The target was an adhesin from Bacillus, possibly a single domain of it.

Target sequence: MVITESAKQMLTRIIKEQNADGIRFYFAGQGCCGPQLGITLDAPEADDEIKVINGIQVAFDKRILNMTTDVTLDQQGGQLALLGGGDNGCC

Starting nanobody, numbered sequentially along the chain: QVQLQESGGGLVQPGGSLRLSCAASGSISGYLSLGWYRQAPGKQREQVATILGDEYTNYADSVKGRFTISRDNAKNTVYLQMNSLKPEDTAVYYCNASKNLQPPPEDQSWGQGTQVTVSS

Folding the sequences together gives this model.
């Protein structure tokens, strides 16, 4: 996973505002195109894989860790964007 | 989930201003993503403005420089200041909230909407 400098700047501000330690990629349920994921500021869970990426502490739910390997986390117009790793088909 | 209720819509002439309010049933201080969306008849709902955390705002290109989103955590309210209104801004405006930075659709809360009509 890659976190861009613009995403790092945004996340660093939000993490500080919310008095958090980092971000967590969580399993948000099974969708039509495969597992859905979300991003939160909650503390890591006991089974999470924890990494530091571009100075940001990132916790990964093990169920979705594989989906994040080739993903870039970017900031575009004040929003987070997940680039890459997409699936080609939907039900 | 928090319950949201919009107010402040109405009929206004082109070039006029409105301020929309979105009152939450509980504390919004833990809601990282707040926003305003709109839907005109026969069109898909579109993002108008969002705020992540306290300061990170994003606006649709069609409203940049005219609309301003803000949040007041003490009053549990989200605002949309709409200036220089155009007929194209006519729509039902919906408030949206989520506790997550990138939530799936089922983790979002929506208001019932308030009508804005810009007509001469």
């Amino acid at each position: 996973m890659v976190i861009t400098e613009s995403a790092k700047q945004m996340l660093t501000r939000i993490i500080k505002e919310q008095n958090a330690d980092g971000i967590r990629f969580y399993f948000a349920g099974q969708g039509c195109c495969g597992p859905q994921l979300g991003i939160t500021l909650d503390a890591p869970e006991a089974d999470d894989e924890i990494k530091v990426i571009n100075g940001i502490q990132v916790a990964f739910d093990k169920r979705i860790l594989n989906m994040t390997t080739d993903v870039t986390l970017d900031q575009q117009g004040g929003q987070l964007a997940l680039l890459g790793g997409g699936d080609n088909g939907c039900c | 989930q928090v319950q949201l209720q919009e107010s402040g819509g109405g009929l206004v002439q082109p070039g006029g201003s409105l301020r929309l309010s979105c009152a939450a049933s509980g504390s919004i201080s833990g809601y990282l993503s707040l926003g305003w969306y709109r839907q005109a008849p026969g069109k898909q709902r579109e993002q108008v403005a969002t705020i992540l955390g306290d300061e990170y705002t994003n606006y649709a290109d069609s409203v940049k420089g005219r609309f301003t989103i803000s949040r007041d955590n003490a009053k549990n309210t989200v605002y949309l200041q709409m200036n220089s209104l155009k007929p194209e801004d006519t729509a039902v405006y919906y408030c949206n909230a989520s506790k997550n930075l990138q939530p799936p659709p089922e983790d979002q809360s929506w208001g019932q909407g308030t009508q804005v009509t810009v007509s001469s």

All structures here, and every gain, loss or lack of change in binding, were computed rather than measured.

## Tyr56→Ser

Binding-wise, the Tyr56→Ser variant was predicted to be greatly impaired relative to the starting design, which remained the current lead. In the binder's CDR2, Tyr56 had rested against Met10 and Arg13 on a target helix. Serine is too short to cover that patch, but the variant had no reliable pose to show whether this was the cause.

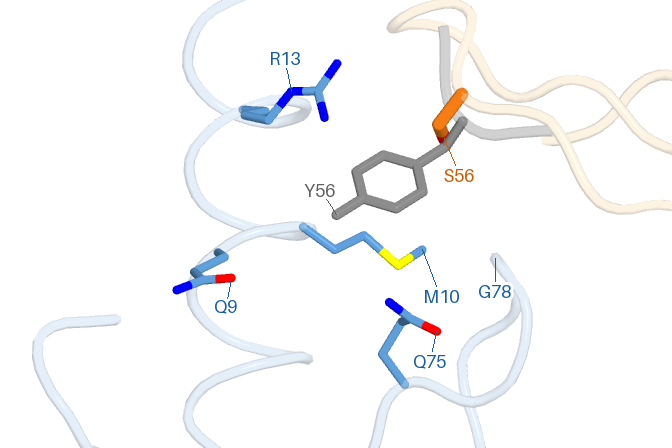
Tyr56→Ser laid onto the earlier pose near target Met10 and Arg13, with the old side chain gray, the new one orange and target residues blue. Dashes in these pictures mark polar contacts in a single prediction; a bond that most other predictions lack is treated as absent in the text.

## Tyr56→Pro and Gln102→Tyr

After Tyr56→Pro and Gln102→Tyr, the modelled binder held the target more tightly than the current lead did. In CDR3, Tyr102 kept glutamine's backbone hydrogen bond and packing with target Ile39, and also reached Leu37, Leu80 and Leu82, a hydrophobic surface well suited to an aromatic ring.

Pro56 made no lasting contact, so tyrosine's packing there was evidently dispensable in this combination. Binder Glu55 lost its salt bridge to target Arg13, while binder Leu52 gained a backbone hydrogen bond to Arg13 and contact with Ile14. Both replacements were carried forward, with their separate contributions unresolved.

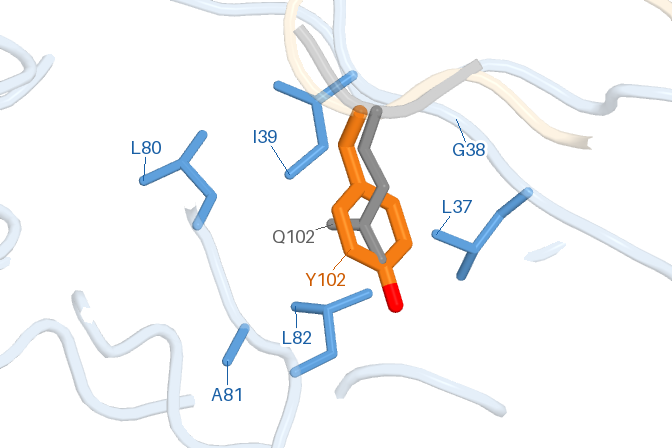
Gln102→Tyr with target Leu37, Ile39, Leu80 and Leu82.

## Leu32→Phe and Tyr102→His

Under Leu32→Phe and Tyr102→His, predicted affinity fell steeply, and no dependable pose emerged. Leu32, in CDR1, had touched target Gln18 and Leu41. Phenylalanine may have crowded that spot, or the smaller, more polar histidine may have suited the target leucines around Tyr102 poorly.

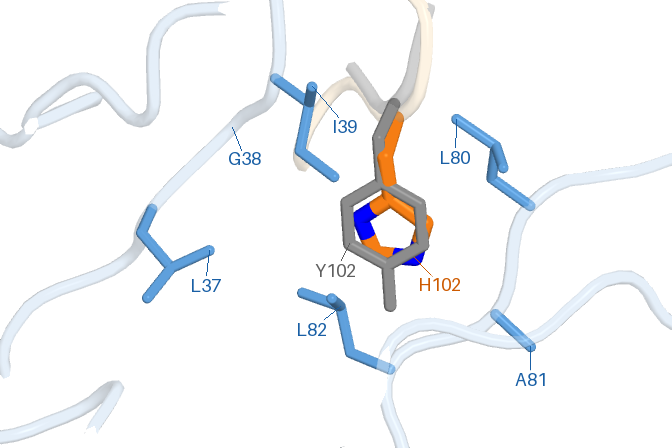
Tyr102→His with target Leu37, Ile39, Leu80 and Leu82.

## Leu101→Val and Pro104→Met

Leu101→Val with Pro104→Met was expected to weaken binding severely. In CDR3, Leu101 had sat against target Ile14, Ile39 and Leu41, and Pro104 against Ala28. Valine has less reach and methionine removes proline's restraint on the loop, but the uncertain pose left either explanation open.

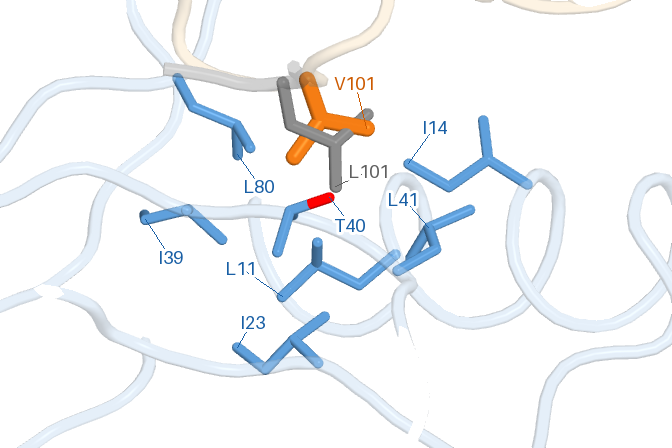
Leu101→Val with target Ile14, Ile39 and Leu41.

## Leu101→Phe

For binding, the Leu101→Phe variant was predicted to be much poorer and could not be placed reliably. Leu101 had combined hydrophobic packing with a backbone hydrogen bond to target Ile39. Since phenylalanine is also hydrophobic, the problem was probably the size and flat shape of its ring.

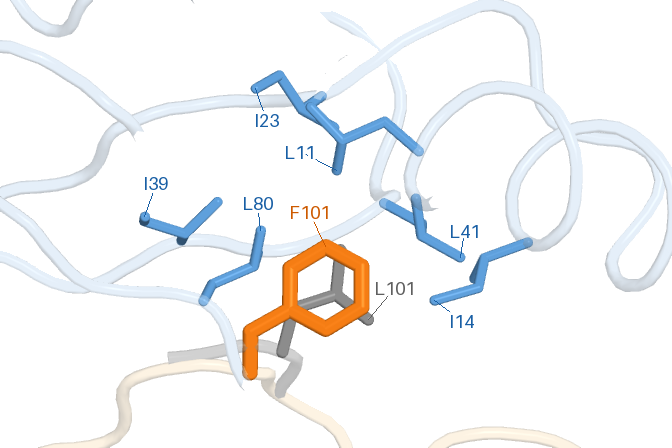
Leu101→Phe with target Leu11, Ile14, Ile39 and Leu80.

## Leu32→Ile and Pro104→Glu

After Leu32→Ile and Pro104→Glu, the computed hold on the target was far looser than the current lead's, with no settled pose. Isolecine's earlier branching may have altered the fit against target Gln18 and Leu41. Glutamate, meanwhile, put a charge where proline had met the nonpolar target Ala28. Either could have been responsible.

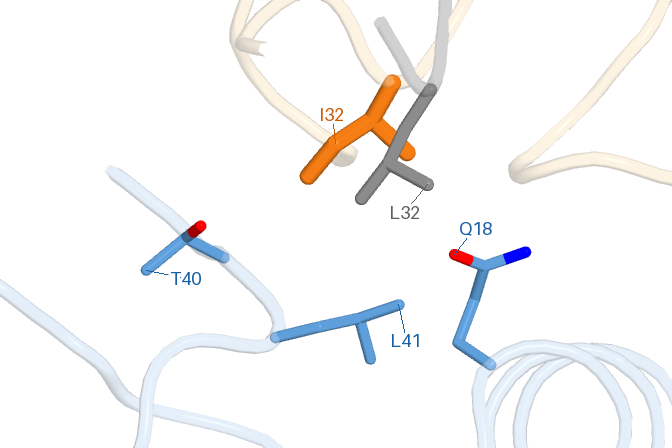
Leu32→Ile with target Gln18, Thr40 and Leu41.

## Tyr102→Asn

Under Tyr102→Asn, predicted affinity dropped sharply. Asparagine still touched target Ile39 but lost the backbone hydrogen bond to it, along with the packing on Leu37, Leu80 and Leu82. Binder Asn100 also lost its hydrogen bond to target Thr40. This single replacement suggested that tyrosine's broad cover of the hydrophobic patch mattered, and that a short polar side chain could not supply it.

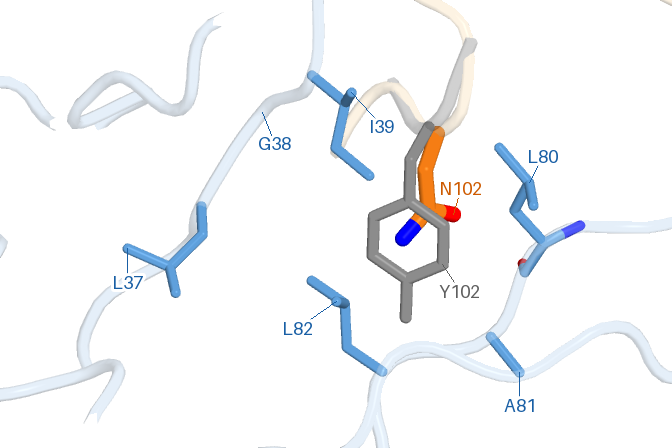
Tyr102→Asn with target Leu37, Ile39, Leu80 and Leu82.

## Leu52→Arg and Leu101→Tyr

Leu52→Arg with Leu101→Tyr was expected to reduce binding greatly, and the pose was indeterminate. Leu52, in CDR2, had lain against target Met10 and Ile14, so arginine brought a positive charge to a nonpolar patch beside target Arg13. Tyrosine put a ring at binder position 101, where phenylalanine had already fared badly. Both were plausible liabilities.

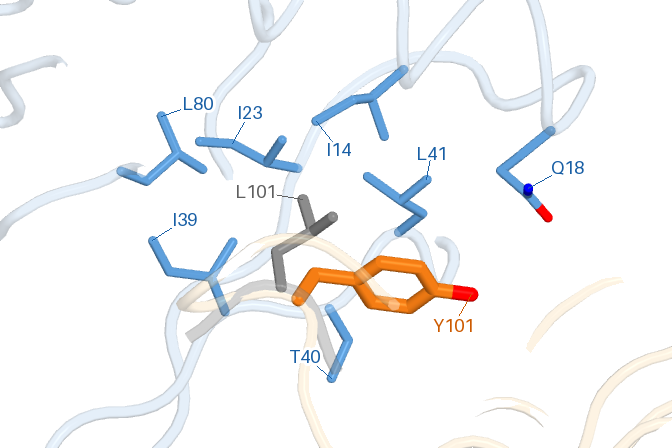
Leu101→Tyr with target Ile14, Ile23, Ile39 and Leu41.

## Gly53→Asn and Pro105→Asn

Binding of the Gly53→Asn, Pro105→Asn variant was predicted to be heavily impaired, with no trustworthy pose. Gly53 in CDR2 had only grazed target Glu17, and Pro105 in CDR3 had no persistent contact, so the contacts did not explain the result. Glycine and proline may instead have helped shape their loops.

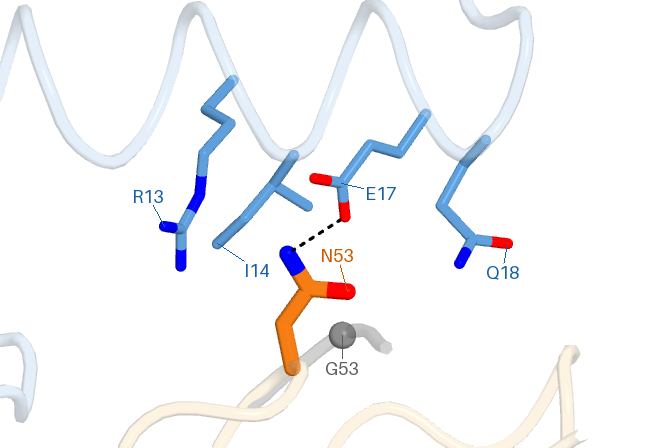
Gly53→Asn with target Arg13, Ile14, Glu17 and Gln18.

## Leu32→Phe

After Leu32→Phe alone, the modelled binder held on more loosely than the current lead. The ring kept leucine's contacts with target Gln18 and Leu41 and added Ile14. However, binder Leu52 lost its hydrogen bond to target Arg13, Asn100 its bond to Thr40, and Leu101 its packing on Leu41. The extra bulk seemed to disturb its neighbors. The decline was milder than when Tyr102→His accompanied it, suggesting that histidine had added harm of its own.

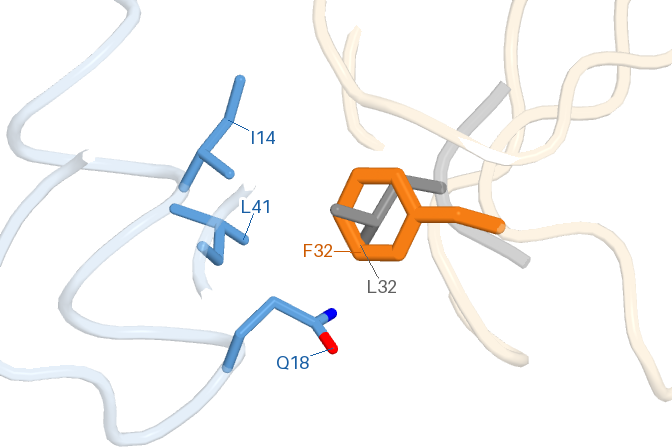
Leu32→Phe with target Ile14, Gln18 and Leu41.

## Asn58→His and Leu101→Tyr

Under Asn58→His and Leu101→Tyr, computed affinity went down steeply and the pose became unreliable. Asn58, in CDR2, had hydrogen-bonded to the backbone of Gly77 in a target loop, a geometry histidine might not match. The ring at binder position 101 could have explained the loss by itself, so little was learned about position 58.

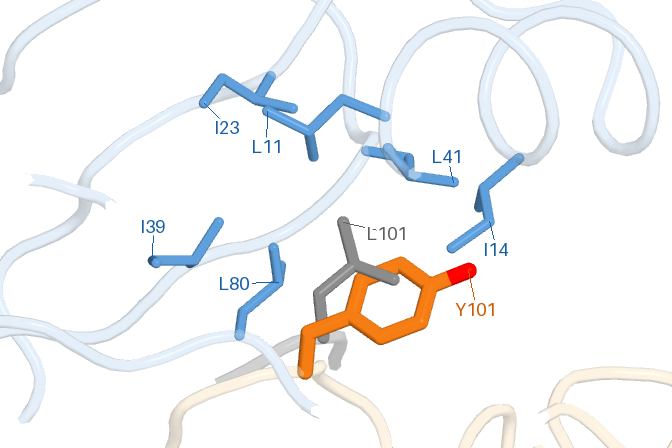
Leu101→Tyr with target Leu11, Ile14, Ile39 and Leu80.

## Asp54→Leu and Asn100→Ser

Asp54→Leu with Asn100→Ser was expected to improve binding greatly. In CDR2, Asp54 had held a negative charge close to target Glu17. Leucine kept the packing and backbone hydrogen bond with Glu17 and presumably relieved the repulsion, though it gave up a hydrogen bond to Gln18.

In CDR3, Ser100 retained asparagine's hydrogen bond and packing with target Tyr26, and traded the bond to Thr40 for one to the Ile39 backbone. Binder Glu55, Thr57 and Asp107 gained packing on target Arg13, Met10 and Tyr26, respectively. Binder Leu52 lost touch with Ile14, and Tyr102 lost its backbone bond to Ile39. The pair became part of the current lead, and neither could be credited alone.

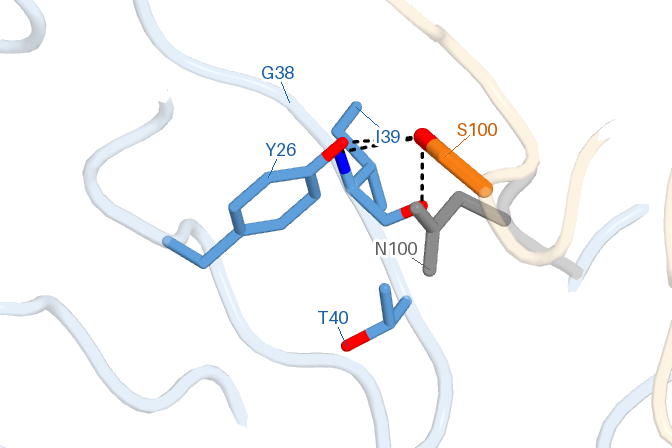
Asn100→Ser with target Tyr26, Ile39 and Thr40.

## Leu101→Ile

Binding-wise, the Leu101→Ile variant was predicted to be improved, and it became the current lead. In the preceding design, leucine had touched target Ile14, Leu41 and Leu80. Isoleucine packed against Ile39 and Leu80 and kept the backbone hydrogen bond to Ile39.

Binder Tyr102 recovered its own backbone bond to Ile39, Leu52 regained target Ile14, and Pro104 reached Leu37, while Thr57 left Met10. Moving the branch point without changing the volume may have let CDR3 lie better along the target strand.

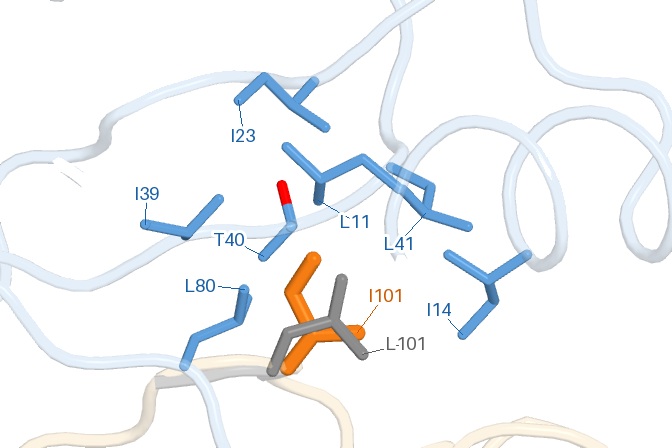
Leu101→Ile with target Ile14, Ile39, Leu41 and Leu80.

## Ile101→Leu and Tyr102→Arg

After Ile101→Leu and Tyr102→Arg, the predicted grip was much weaker than the current lead's, and no credible pose was found. Leucine had been workable at position 101, making arginine the likelier main cause. It brought a charge to where Tyr102 had covered target Leu37, Ile39, Leu80, Ala81 and Leu82.

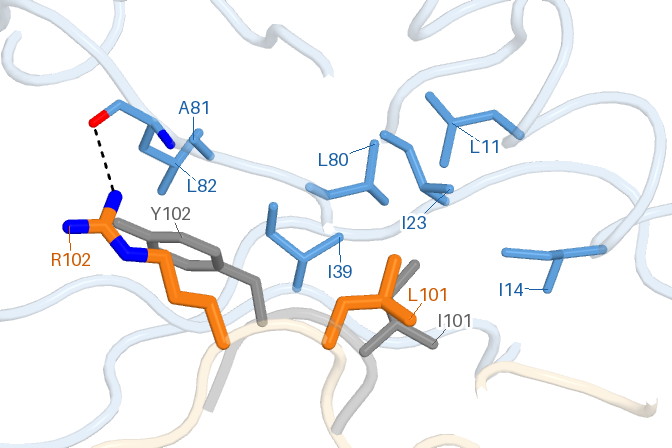
Ile101→Leu and Tyr102→Arg with target Ile14, Ile39, Leu80 and Leu82.

## Leu52→Ile and Tyr102→Gly

Under Leu52→Ile and Tyr102→Gly, modelled affinity fell a long way, leaving the pose undefined. Glycine removed the whole side chain that had covered the target's leucine-rich patch, probably a heavy cost. Isoleucine may also have changed the fit against target Met10 and Ile14, but its share could not be separated.

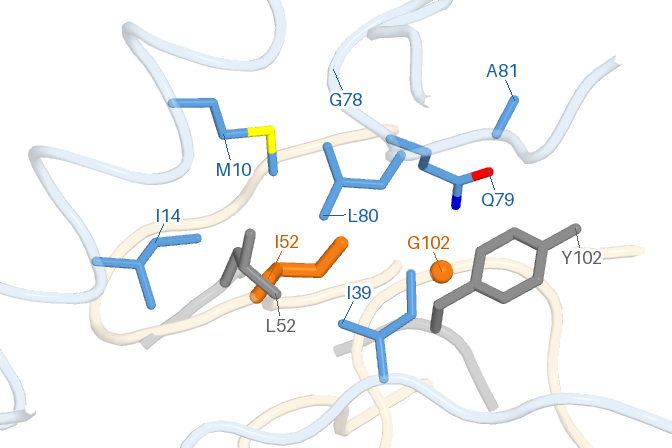
Leu52→Ile and Tyr102→Gly with target Met10, Ile14, Ile39 and Leu80.

## Leu52→Asn and Pro103→Thr

Leu52→Asn with Pro103→Thr was expected to weaken binding drastically and gave no firm pose. Asparagine offered a polar amide to target Met10 and Ile14, where leucine had supplied hydrocarbon. Pro103 had only brushed target Tyr26, but replacing it could have loosened CDR3.

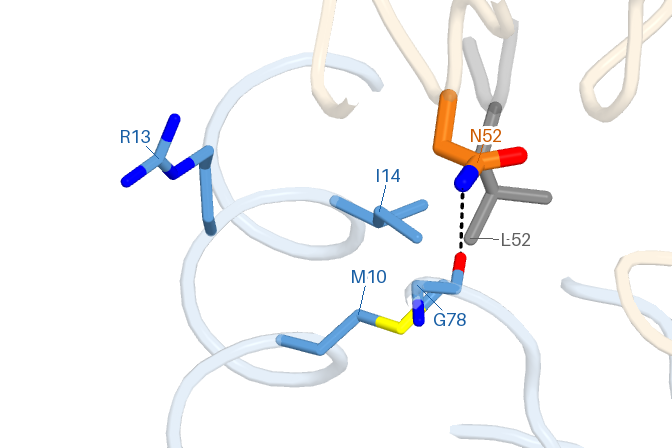
Leu52→Asn with target Met10, Arg13 and Ile14.

## Pro56→Tyr and Tyr102→Leu

For binding, the Pro56→Tyr, Tyr102→Leu variant was predicted to be far inferior. Tyr56 again met target Met10 and Arg13, but binder Leu52 lost its backbone bond to Arg13, and Thr57 lost its hydrogen bond and packing with target Gly78. Leu102 kept the backbone bond to target Ile39 and contact with Ile39, Leu80 and Leu82, yet missed Leu37 and Ala81. A disturbed CDR2, reduced cover of the hydrophobic patch, or both may have been responsible.

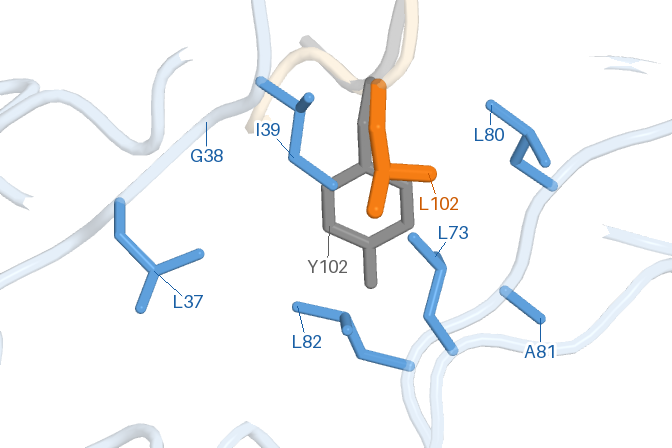
Tyr102→Leu with target Leu37, Ile39, Leu80, Ala81 and Leu82.

## Ile101→Asp

After Ile101→Asp, the binder was computed to hold on far more loosely than the current lead, without a well-defined pose. Isoleucine had nestled against target Ile39 and Leu80. Burying a carboxylate there would strip away its water without offering a complementary charge, which likely explained the loss.

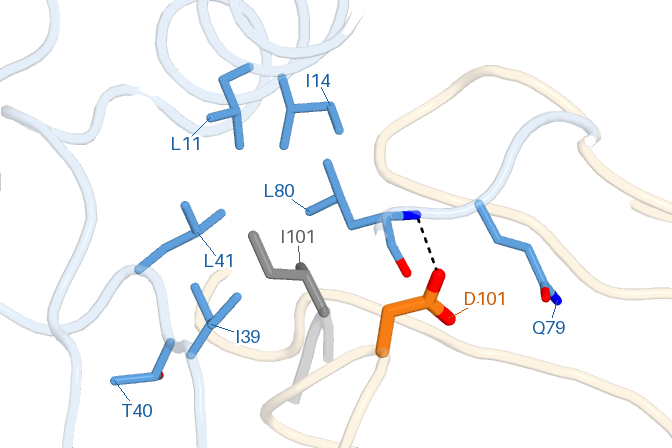
Ile101→Asp with target Ile14, Ile39, Leu41 and Leu80.

## Leu52→Ile and Asp107→Leu

Under Leu52→Ile and Asp107→Leu, predicted affinity declined sharply. Ile52 kept target Met10 and reached Gln79, but lost Ile14 and the backbone bond to Arg13. In CDR3, Leu107 touched target Ala28 in place of aspartate's hydrogen bond and packing with Tyr26.

Binder Ser100 also lost its bond to Tyr26 and Tyr102 its backbone bond to Ile39, although Ile101 gained target Leu41. The new nonpolar contacts apparently did not make up for the lost interactions, and the cost could not be assigned to one replacement.

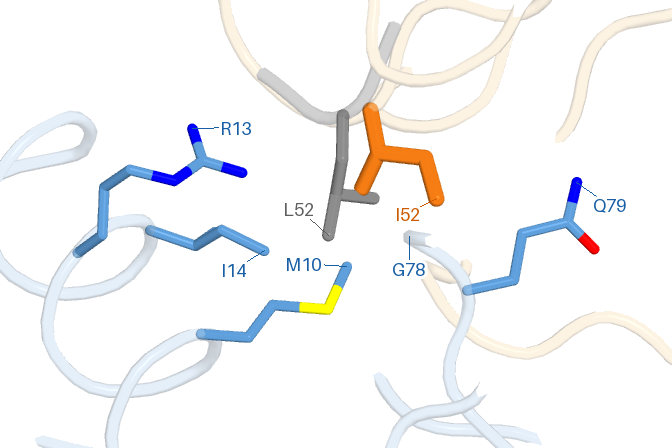
Leu52→Ile with target Met10, Arg13, Ile14 and Gln79.

## The resulting design

The best design overall came from the Leu101→Ile variant and carried Asp54→Leu, Tyr56→Pro, Asn100→Ser, Leu101→Ile and Gln102→Tyr. It was predicted to bind far better than the starting nanobody, with a confidently modelled interface.

Final sequence: QVQLQESGGGLVQPGGSLRLSCAASGSISGYLSLGWYRQAPGKQREQVATILGLEPTNYADSVKGRFTISRDNAKNTVYLQMNSLKPEDTAVYYCNASKSIYPPPEDQSWGQGTQVTVSS

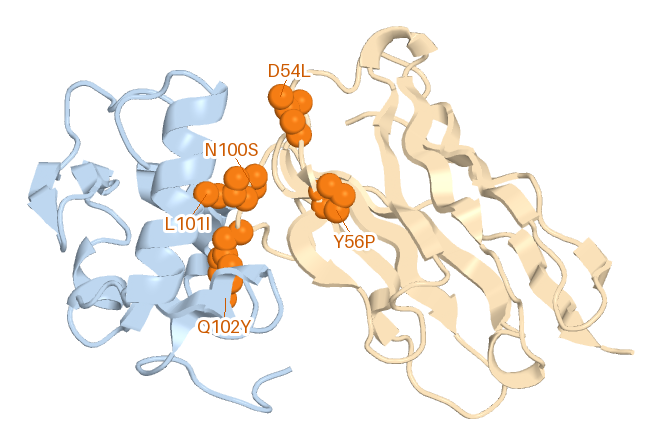
The whole final complex, with the target pale blue, the binder pale orange and the side chains that differ from the start as orange spheres.

## What this target wants from a binder

The predictions favored a CDR3 with backbone hydrogen bonds from binder positions 101 and 102 to target Ile39. Position 101 called for a medium-sized aliphatic side chain, with isoleucine ahead of leucine, and rings or an acidic group fared badly. Position 102 did best with tyrosine spread across target Leu37, Ile39 and Leu80 to Leu82. Every variant that replaced it with a smaller, more polar or charged residue fell well behind.

Along the target helix, the predictions favored leucine at binder position 52 against Met10 and Ile14, and at position 32 against Gln18 and nearby Leu41. Uncharged Leu54 beside target Glu17 was favored together with the small hydrogen-bonding Ser100, and Pro56 together with Tyr102.

The favored design also kept hydrogen bonds from binder Ser100 and Asp107 to target Tyr26, and from Gln47, Thr57 and Asn58 to target Gln79, Gly78 and Gly77, respectively, though none was tested in isolation. The predictions argued against extra bulk at binder positions 32 and 101 and against charge on the hydrophobic patches. More tentatively, since those replacements always came in pairs, they argued for leaving binder Gly53 and Pro103 to Pro105 in place.